User: The target is the DUF427 domain-containing protein from Goekera deserti: MTTARWNGTVIAESDDIVTVEGNAYFPRESVVGDVLRPSATTSHCPWKGEASYFSLEVDGKTNTDAVWTYDAPKDAAAEITGRLAFWKGVEVS

The starting nanobody is: QVQLVESGGGLVQPGGSLRLSCAASGFTFSNYVMAWFRQAPGKEREGVSWLRSGRDFTTYVDSVKDRFTISRHNANNTVYLQMNMLKPEDTAIYYCAAYPNGPFTPDPEFYDYWGQGTQVTVSS

Co-folded model of the target and the binder:
């Protein structure tokens, strides 16, 4: 069981984790509650492709661009398609 | 106070090699993505290579793949970029950059810490 927690609040929890480059990728359905907010931010990884971002909103507090995902990754990263990874103070344990 | 200090730049002929170093202080590498960027005259700063500390995962842009190697070799918090088979188009200021645990990205906006850069010139 892997848990993502921000400011003491669990935001995702799953036994179905894919680990790539030391980052845990959660199934999108494992998110707890309505905490994801859209973001226009994108980034590009040379071998994974284009990442999209969400912000987190928990108890009126916002963590901008704290979640990334690859909705259409390059073939080498196909196993993480649509999964969510967390950073910017989100604790994964 | 976080510091990144690059060294090892210089003038080299095409086909030659250089090894860049980035000495880091003020933080523990194990929680960071370390990257090399470069900026050629009149061009935007571009990512070259990335390393996630602690697990030695590495990635490169296609133009330097098989010629450049990023590494981290000891407890003195130093990242290296070994550059082989250098070409005139590799001429640039090379920057070491770091940000906490996140995606590998070529976008400079994501990086919290930057060195001052070291000049690499490939010319006959």
């Amino acid at each position: 069981m892997t848990t993502a927690r921000w400011n003491g609040t669990v935001i995702a929890e799953s036994d179905d984790i894919v680990t790539v480059e030391g980052n845990a990728y959660f199934p999108r359905e494992s998110v707890v509650g309505d905490v994801l907010r859209p973001s226009a931010t994108t980034s590009h990884c040379p071998w994974k492709g284009e990442a999209s971002y969400f912000s987190l909103e928990v108890d009126g507090k916002t963590n901008t661009d704290a979640v990334w995902t690859y909705d259409a990754p390059k073939d080498a990263a196909a196993e993480i398609t649509g999964r969510l990874a967390f950073w910017k103070g989100v604790e994964v344990s | 106070q976080v510091q990144l200090v690059e060294s090892g730049g210089g003038l080299v002929q095409p086909g030659g090699s250089l090894r860049l170093s980035c000495a880091a202080s003020g933080f523990t590498f194990s929680n960071y993505v370390m990257a090399w960027f470069r900026q050629a005259p009149g061009k935007e700063r571009e990512g070259v290579s990335w390393l996630r500390s602690g697990r030695d995962f590495t990635t490169y842009v296609d133009s330097v793949k098989d010629r450049f190697t990023i590494s981290r070799h000891n407890a003195n918090n130093t990242v290296y970029l070994q550059m082989n088979m250098l070409k005139p188009e590799d001429t640039a200021i090379y920057y070491c950059a770091a940000y906490p645990n996140g995606p590998f990205t070529p976008d400079p906006e994501f990086y919290d810490y930057w060195g001052q850069g070291t000049q690499v010139t490939v010319s006959s």

Model: Every structure and binding outcome here is predicted, and none is measured.

User: Numbering sequentially along each chain, binder T105 in CDR3 only grazes target S43 and H44. How does T105I bind compared with the start?

Model: It is predicted to bind more tightly and becomes the incumbent, on which later variants are built. I105 rests against target S43, and binder G102 gains a backbone hydrogen bond to target N23. Binder F104 shifts from target E21 to C45 and P46, while binder P106 and F110 lose some packing. The larger, nonpolar side chain may help by reseating the loop.

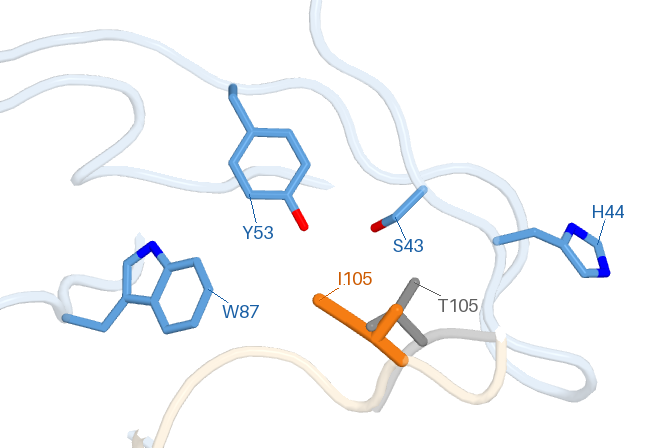
T105I beside target S43, H44, Y53 and W87, with the old side chain gray, the new one orange and target residues blue. Throughout, dashed lines are the polar contacts of just the one model drawn; the text counts only contacts that most of the models share.

User: Binder F104 in CDR3 now lies against target C45 and P46. Is F104L likely to hurt the interaction?

Model: Yes, the predicted loss is large. No reliable binding pose emerges, so contacts cannot explain it. Perhaps this version of the loop needs the ring's bulk to stay seated.

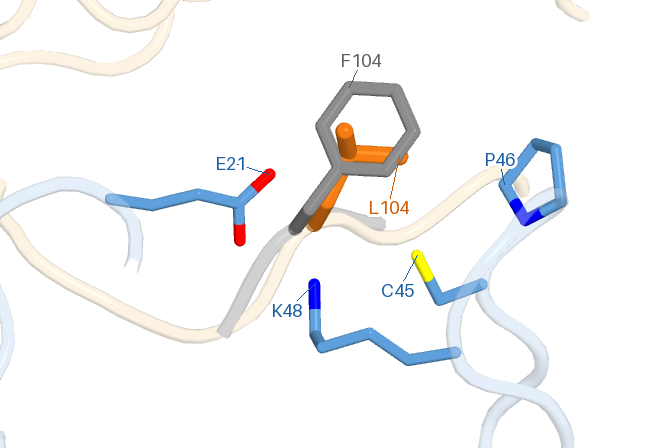
F104L beside target E21, C45, P46 and K48.

User: Binder R52 in CDR2 brushes target E21 and N23, while in CDR3, F104 meets target C45 and P46 and F110 meets target S43. Is R52S+F104R+F110Y a gain or a loss?

Model: A large predicted loss, with no dependable pose. A charge on the nonpolar patch at target P46 could be costly, but the mutations' effects cannot be separated here.

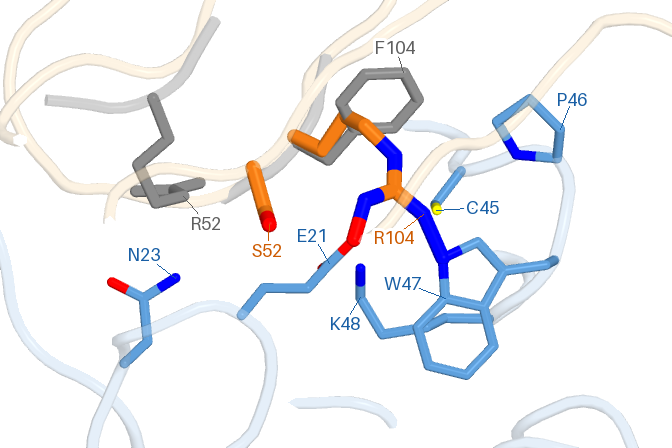
F104R and R52S near target E21, N23, C45 and P46.

User: In CDR3, Y99 contacts target W87, P103 contacts target Y53, W68 and W87, and P106 contacts target P46. Does Y99R+P103V+P106Y strengthen or weaken binding?

Model: It is predicted to weaken it greatly, leaving the binder's placement uncertain. Replacing two prolines and a tyrosine may both loosen the loop and spoil its fit against the target's aromatic rings.

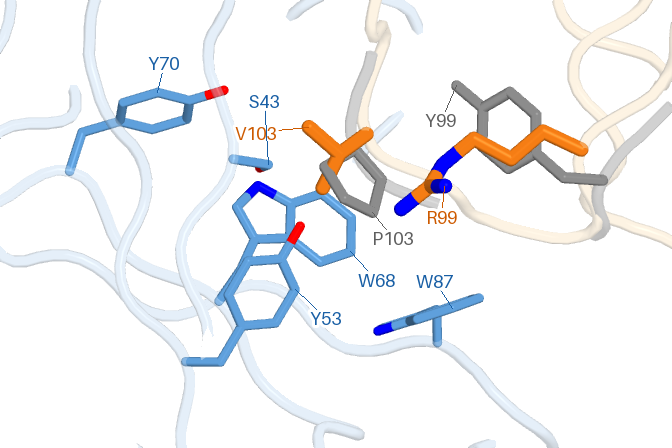
P103V and Y99R near target Y53, W68 and W87.

User: G102 in CDR3 hydrogen-bonds to target N23 through its backbone. How does G102W compare with the incumbent?

Model: Its predicted binding is far weaker, and no convincing complex forms. The loop may have no room for a side chain here, or may need backbone angles that favor glycine.

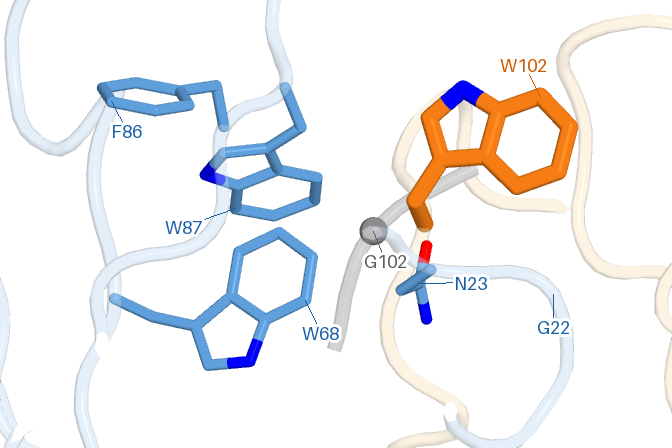
G102W laid onto the incumbent's pose, near target N23, W68 and W87.

User: F57 in CDR2 lies over target E21 and G22. Is F57H likely to hurt?

Model: Yes, predicted binding falls. H57 only skims target E21. The smaller, more polar ring probably covers this target loop less well.

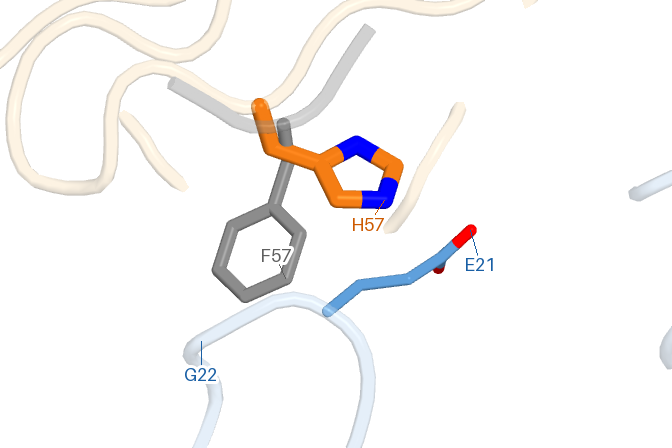
F57H beside target E21 and G22.

User: Binder G102 bonds to target N23, I105 touches target S43, and P106 touches target P46. Is G102L+I105Y+P106S a gain or a loss?

Model: A heavy loss in the predictions, with no settled pose. Losing the glycine might suffice, given G102W, though either other mutation could contribute.

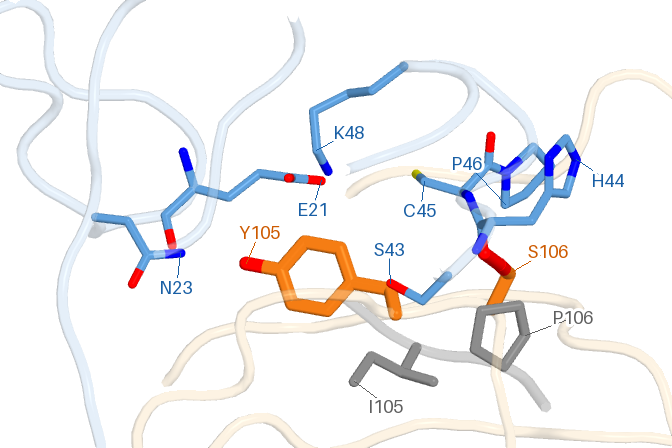
I105Y and P106S near target S43, H44, C45 and P46.

User: R55 in CDR2 makes only glancing contact with target G22. Does R55E strengthen or weaken binding?

Model: Neither; predicted binding stays about the same, so R55 stays. E55 makes no lasting contact, while binder R52 gains a hydrogen bond to target N23. The charge at 55 seems to matter little in this pose.

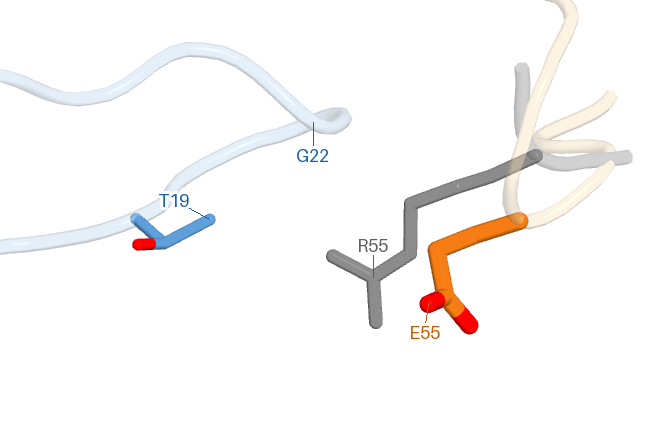
R55E near target T19 and G22.

User: In CDR3, P100 grazes target W87, F104 covers target C45 and P46, and P106 also meets target P46. How does P100F+F104M+P106L compare with the incumbent?

Model: It is predicted to bind far more tightly, and all three mutations carry forward. F100 still only grazes target W87, while M104 spans target E21, C45 and P46. L106 touches target P46 and forms a backbone-to-backbone hydrogen bond with target H44. Binder D107 also bonds to that backbone and meets target S43. Binder R52 bonds to target N23, though binder P103 leaves target Y53.

Proline has no backbone NH to donate, so replacing it at 106 plausibly lets the loop pair with the target's strand, but no mutation is isolated.

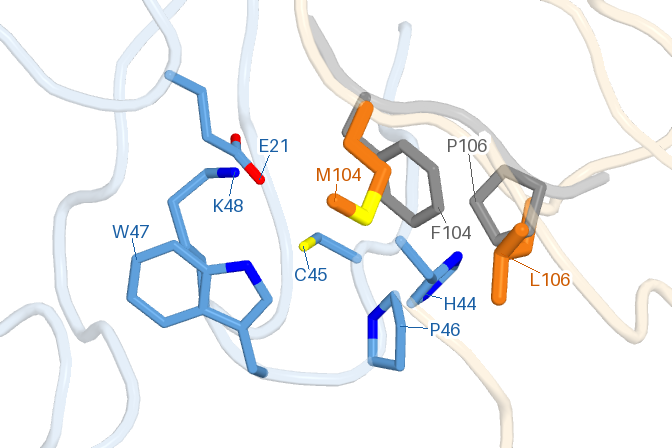
F104M and P106L beside target E21, H44, C45 and P46.

User: With binder M104 against target E21, C45 and P46, is M104L likely to hurt?

Model: No, the modelled interaction is about as strong, and M104 is kept. L104 touches the same residues, and binder T59 gains contact with target W47. Since leucine fares badly in the earlier loop, its fit apparently depends on its neighbors.

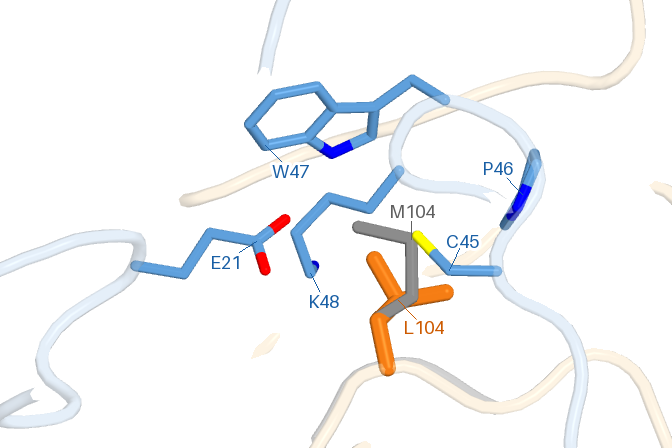
M104L beside target E21, C45, P46 and W47.

User: Binder L106 pairs with the backbone of target H44 and leans on target P46. Is L106I a gain or a loss?

Model: A predicted wash, so the incumbent stands. I106 keeps both contacts and adds packing against target H44. The backbone bond, which either residue can make, probably matters more than side-chain branching.

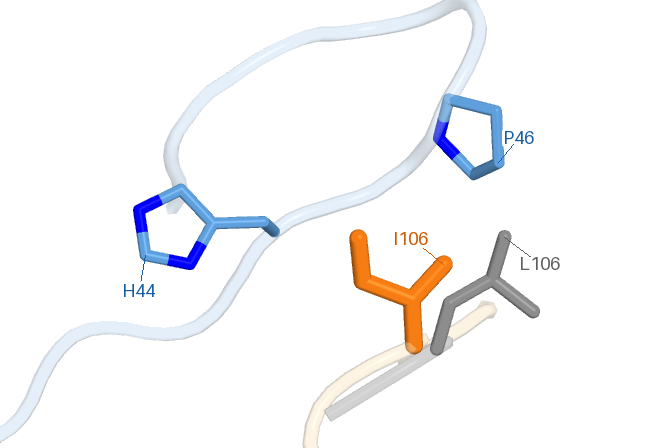
L106I beside target H44 and P46.

User: Binder R55 brushes target G22, I105 meets target S43, and L106 holds target H44 and P46. Does R55Y+I105L+L106F strengthen or weaken binding?

Model: It is predicted to weaken it sharply. Y55 meets target E21 and L105 moves to target W87, but F106 has no stable contact. Binder N31 gains hydrogen bonds to target G22 and N23, while binder R52, F57 and D107 each lose an interaction. The binder seems to shift and give up its strand pairing, with no single mutation clearly responsible.

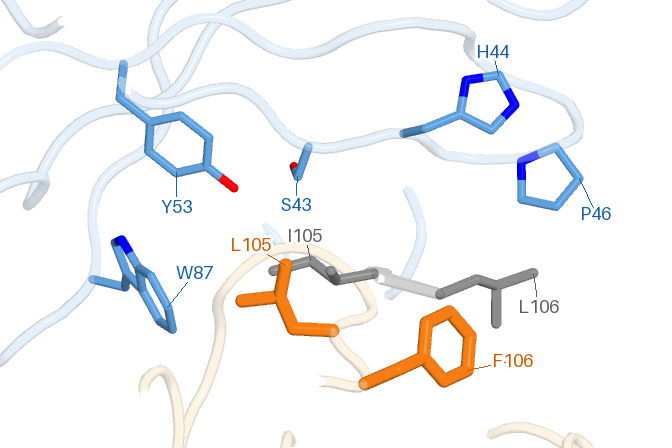
I105L and L106F near target S43, H44, P46 and W87.

User: Binder L106 has its backbone bond to target H44 and its side chain on target P46. How does L106K compare with the incumbent?

Model: It is predicted to bind more tightly and becomes the incumbent. K106 keeps both contacts and also lies along target H44. Binder R55 gains a hydrogen bond to the backbone of target E21, while binder R52 loses its bond to target N23. Lysine's long hydrocarbon stem may supply packing while its charge stays solvated. Isoleucine makes the same contacts without a gain, however, so they are not the whole explanation.

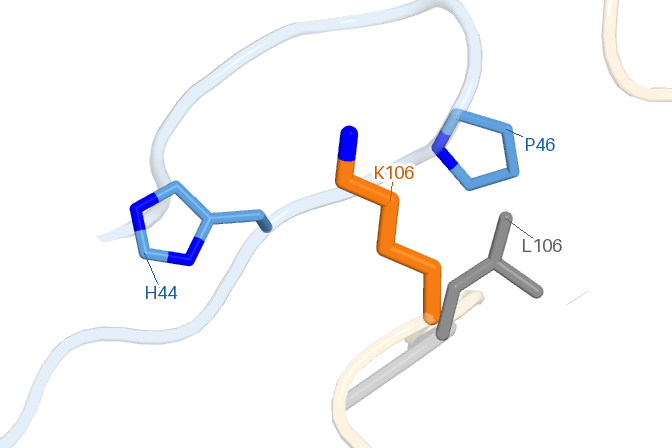
L106K beside target H44 and P46.

User: F110 in CDR3 sits against target T41 and S43. Is F110Y likely to hurt?

Model: Yes, a severe loss is predicted, without a trustworthy pose. Tyrosine adds only a hydroxyl, which suggests a snug site with no room or bonding partner for it.

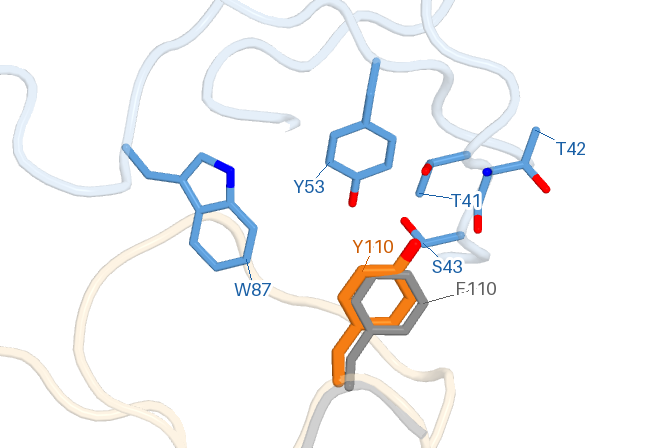
F110Y laid onto the incumbent's pose, near target T41, S43, Y53 and W87.

User: In the incumbent, binder M104 rests on target P46. Is M104D a gain or a loss?

Model: A large predicted loss. D104 touches target C45 and forms a salt bridge with target K48, but sits near the negative charge of target E21. Binder R55 trades its bonds to the target backbone for packing, and binder W50 leaves target P46. Repulsion and lost nonpolar contact likely outweigh the salt bridge.

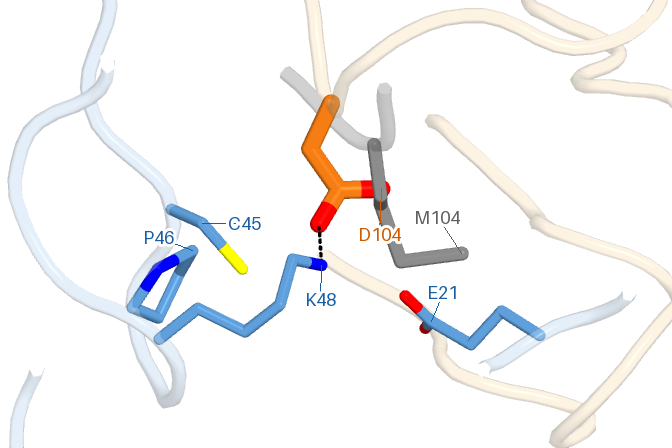
M104D beside target E21, C45, P46 and K48.

User: Does F110I, replacing the binder's ring on target T41 and S43, strengthen or weaken binding?

Model: It is predicted to weaken it greatly, and the binder finds no clear placement. Hydrophobicity alone seems insufficient; together with F110Y, this points to a need for phenylalanine's particular shape.

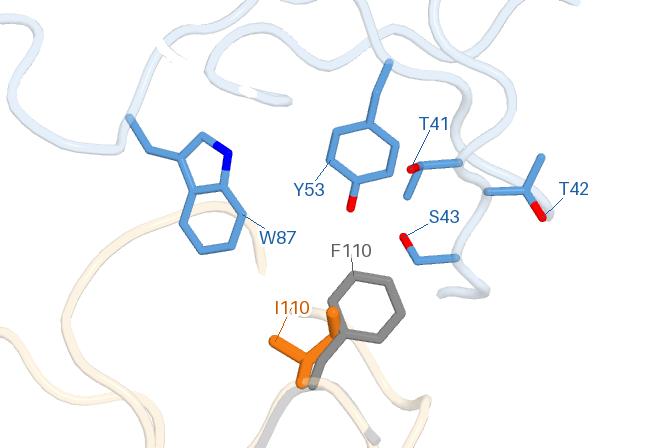
F110I laid onto the incumbent's pose, near target T41, S43, Y53 and W87.

User: Binder F100 only skims target W87. How does F100L compare with the incumbent?

Model: It is predicted to bind about equally well, so F100 remains. L100 skims the same residue, suggesting that neither side chain adds much to the interface.

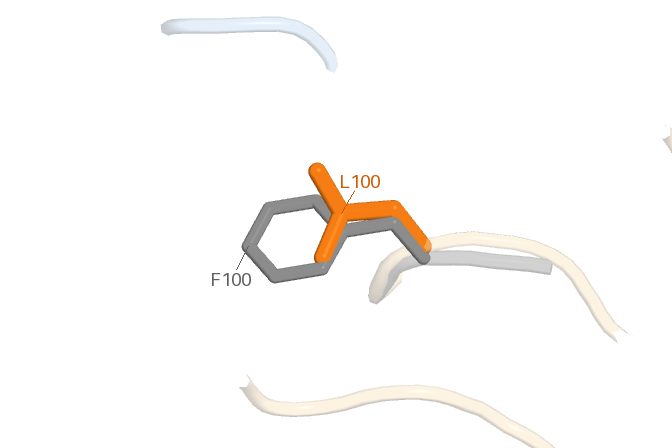
F100L, with no target residue close enough to be drawn.

User: Binder P103 nestles against target W68 and W87, I105 against target S43, and F110 against target T41 and S43. Is P103W+I105S+F110N likely to hurt?

Model: Yes, predicted binding drops steeply, with no reliable pose. Two nonpolar side chains turn polar and a compact one turns bulky. Losing F110 could be enough, judging by its single mutations.

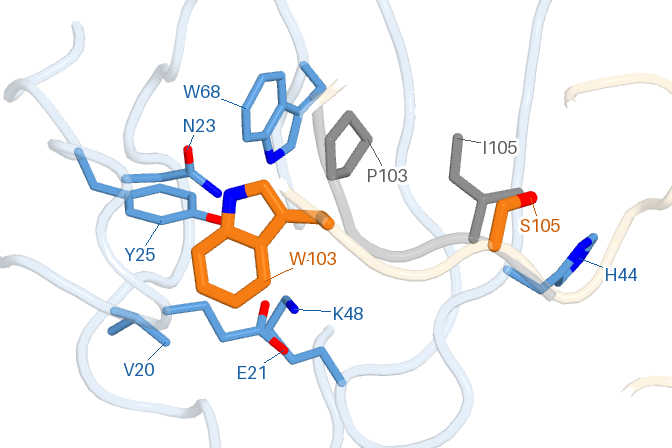
P103W and I105S laid onto the incumbent's pose, near target E21, N23, H44 and W68.

User: Binder G102 now lightly touches target N23, W68 and W87. Is G102Q a gain or a loss?

Model: A large predicted loss, with the complex left uncertain. Flexible, polar glutamine fares as poorly as tryptophan, supporting the inference that this position needs glycine's size or backbone freedom.

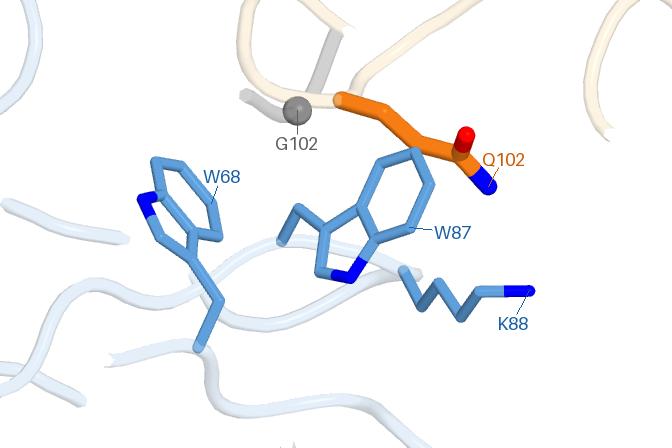
G102Q laid onto the incumbent's pose, near target W68, W87 and K88.

User: Which design comes out best overall?

Model: It is P100F+F104M+T105I+P106K, predicted to bind far better than the start: QVQLVESGGGLVQPGGSLRLSCAASGFTFSNYVMAWFRQAPGKEREGVSWLRSGRDFTTYVDSVKDRFTISRHNANNTVYLQMNMLKPEDTAIYYCAAYFNGPMIKDPEFYDYWGQGTQVTVSS

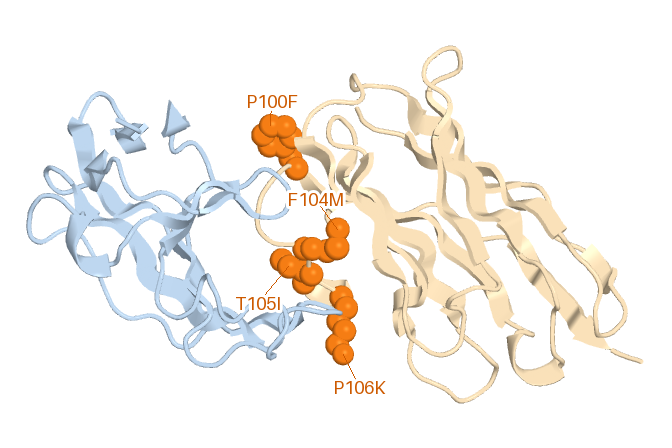
The final complex, with the target pale blue, the binder pale orange and side chains that differ from the start as orange spheres.

User: What does this target want from a binder?

Model: The predictions favor a CDR3 that hydrogen-bonds to the target strand at H44, through binder D107 and the backbone of position 106. Lysine does best at 106, with leucine and isoleucine also keeping the backbone bond. Alongside, they favor isoleucine at 105 against target S43 and phenylalanine at 110 against target T41 and S43. Position 104 suits a nonpolar side chain on target P46: methionine, or leucine in the remodelled loop.

Binder G102 is best left as glycine, next to a compact P103 on target W68 and W87 and an aromatic Y99 on target W87, though those two are never mutated alone. In CDR2, phenylalanine at 57 is preferred to histidine beside target E21, and R55 ends up bonding to the backbone of target E21 and G22. Position 100 accepts phenylalanine or leucine.

The predictions argue against a side chain at 102, a charge at 104, and even conservative replacements at 110.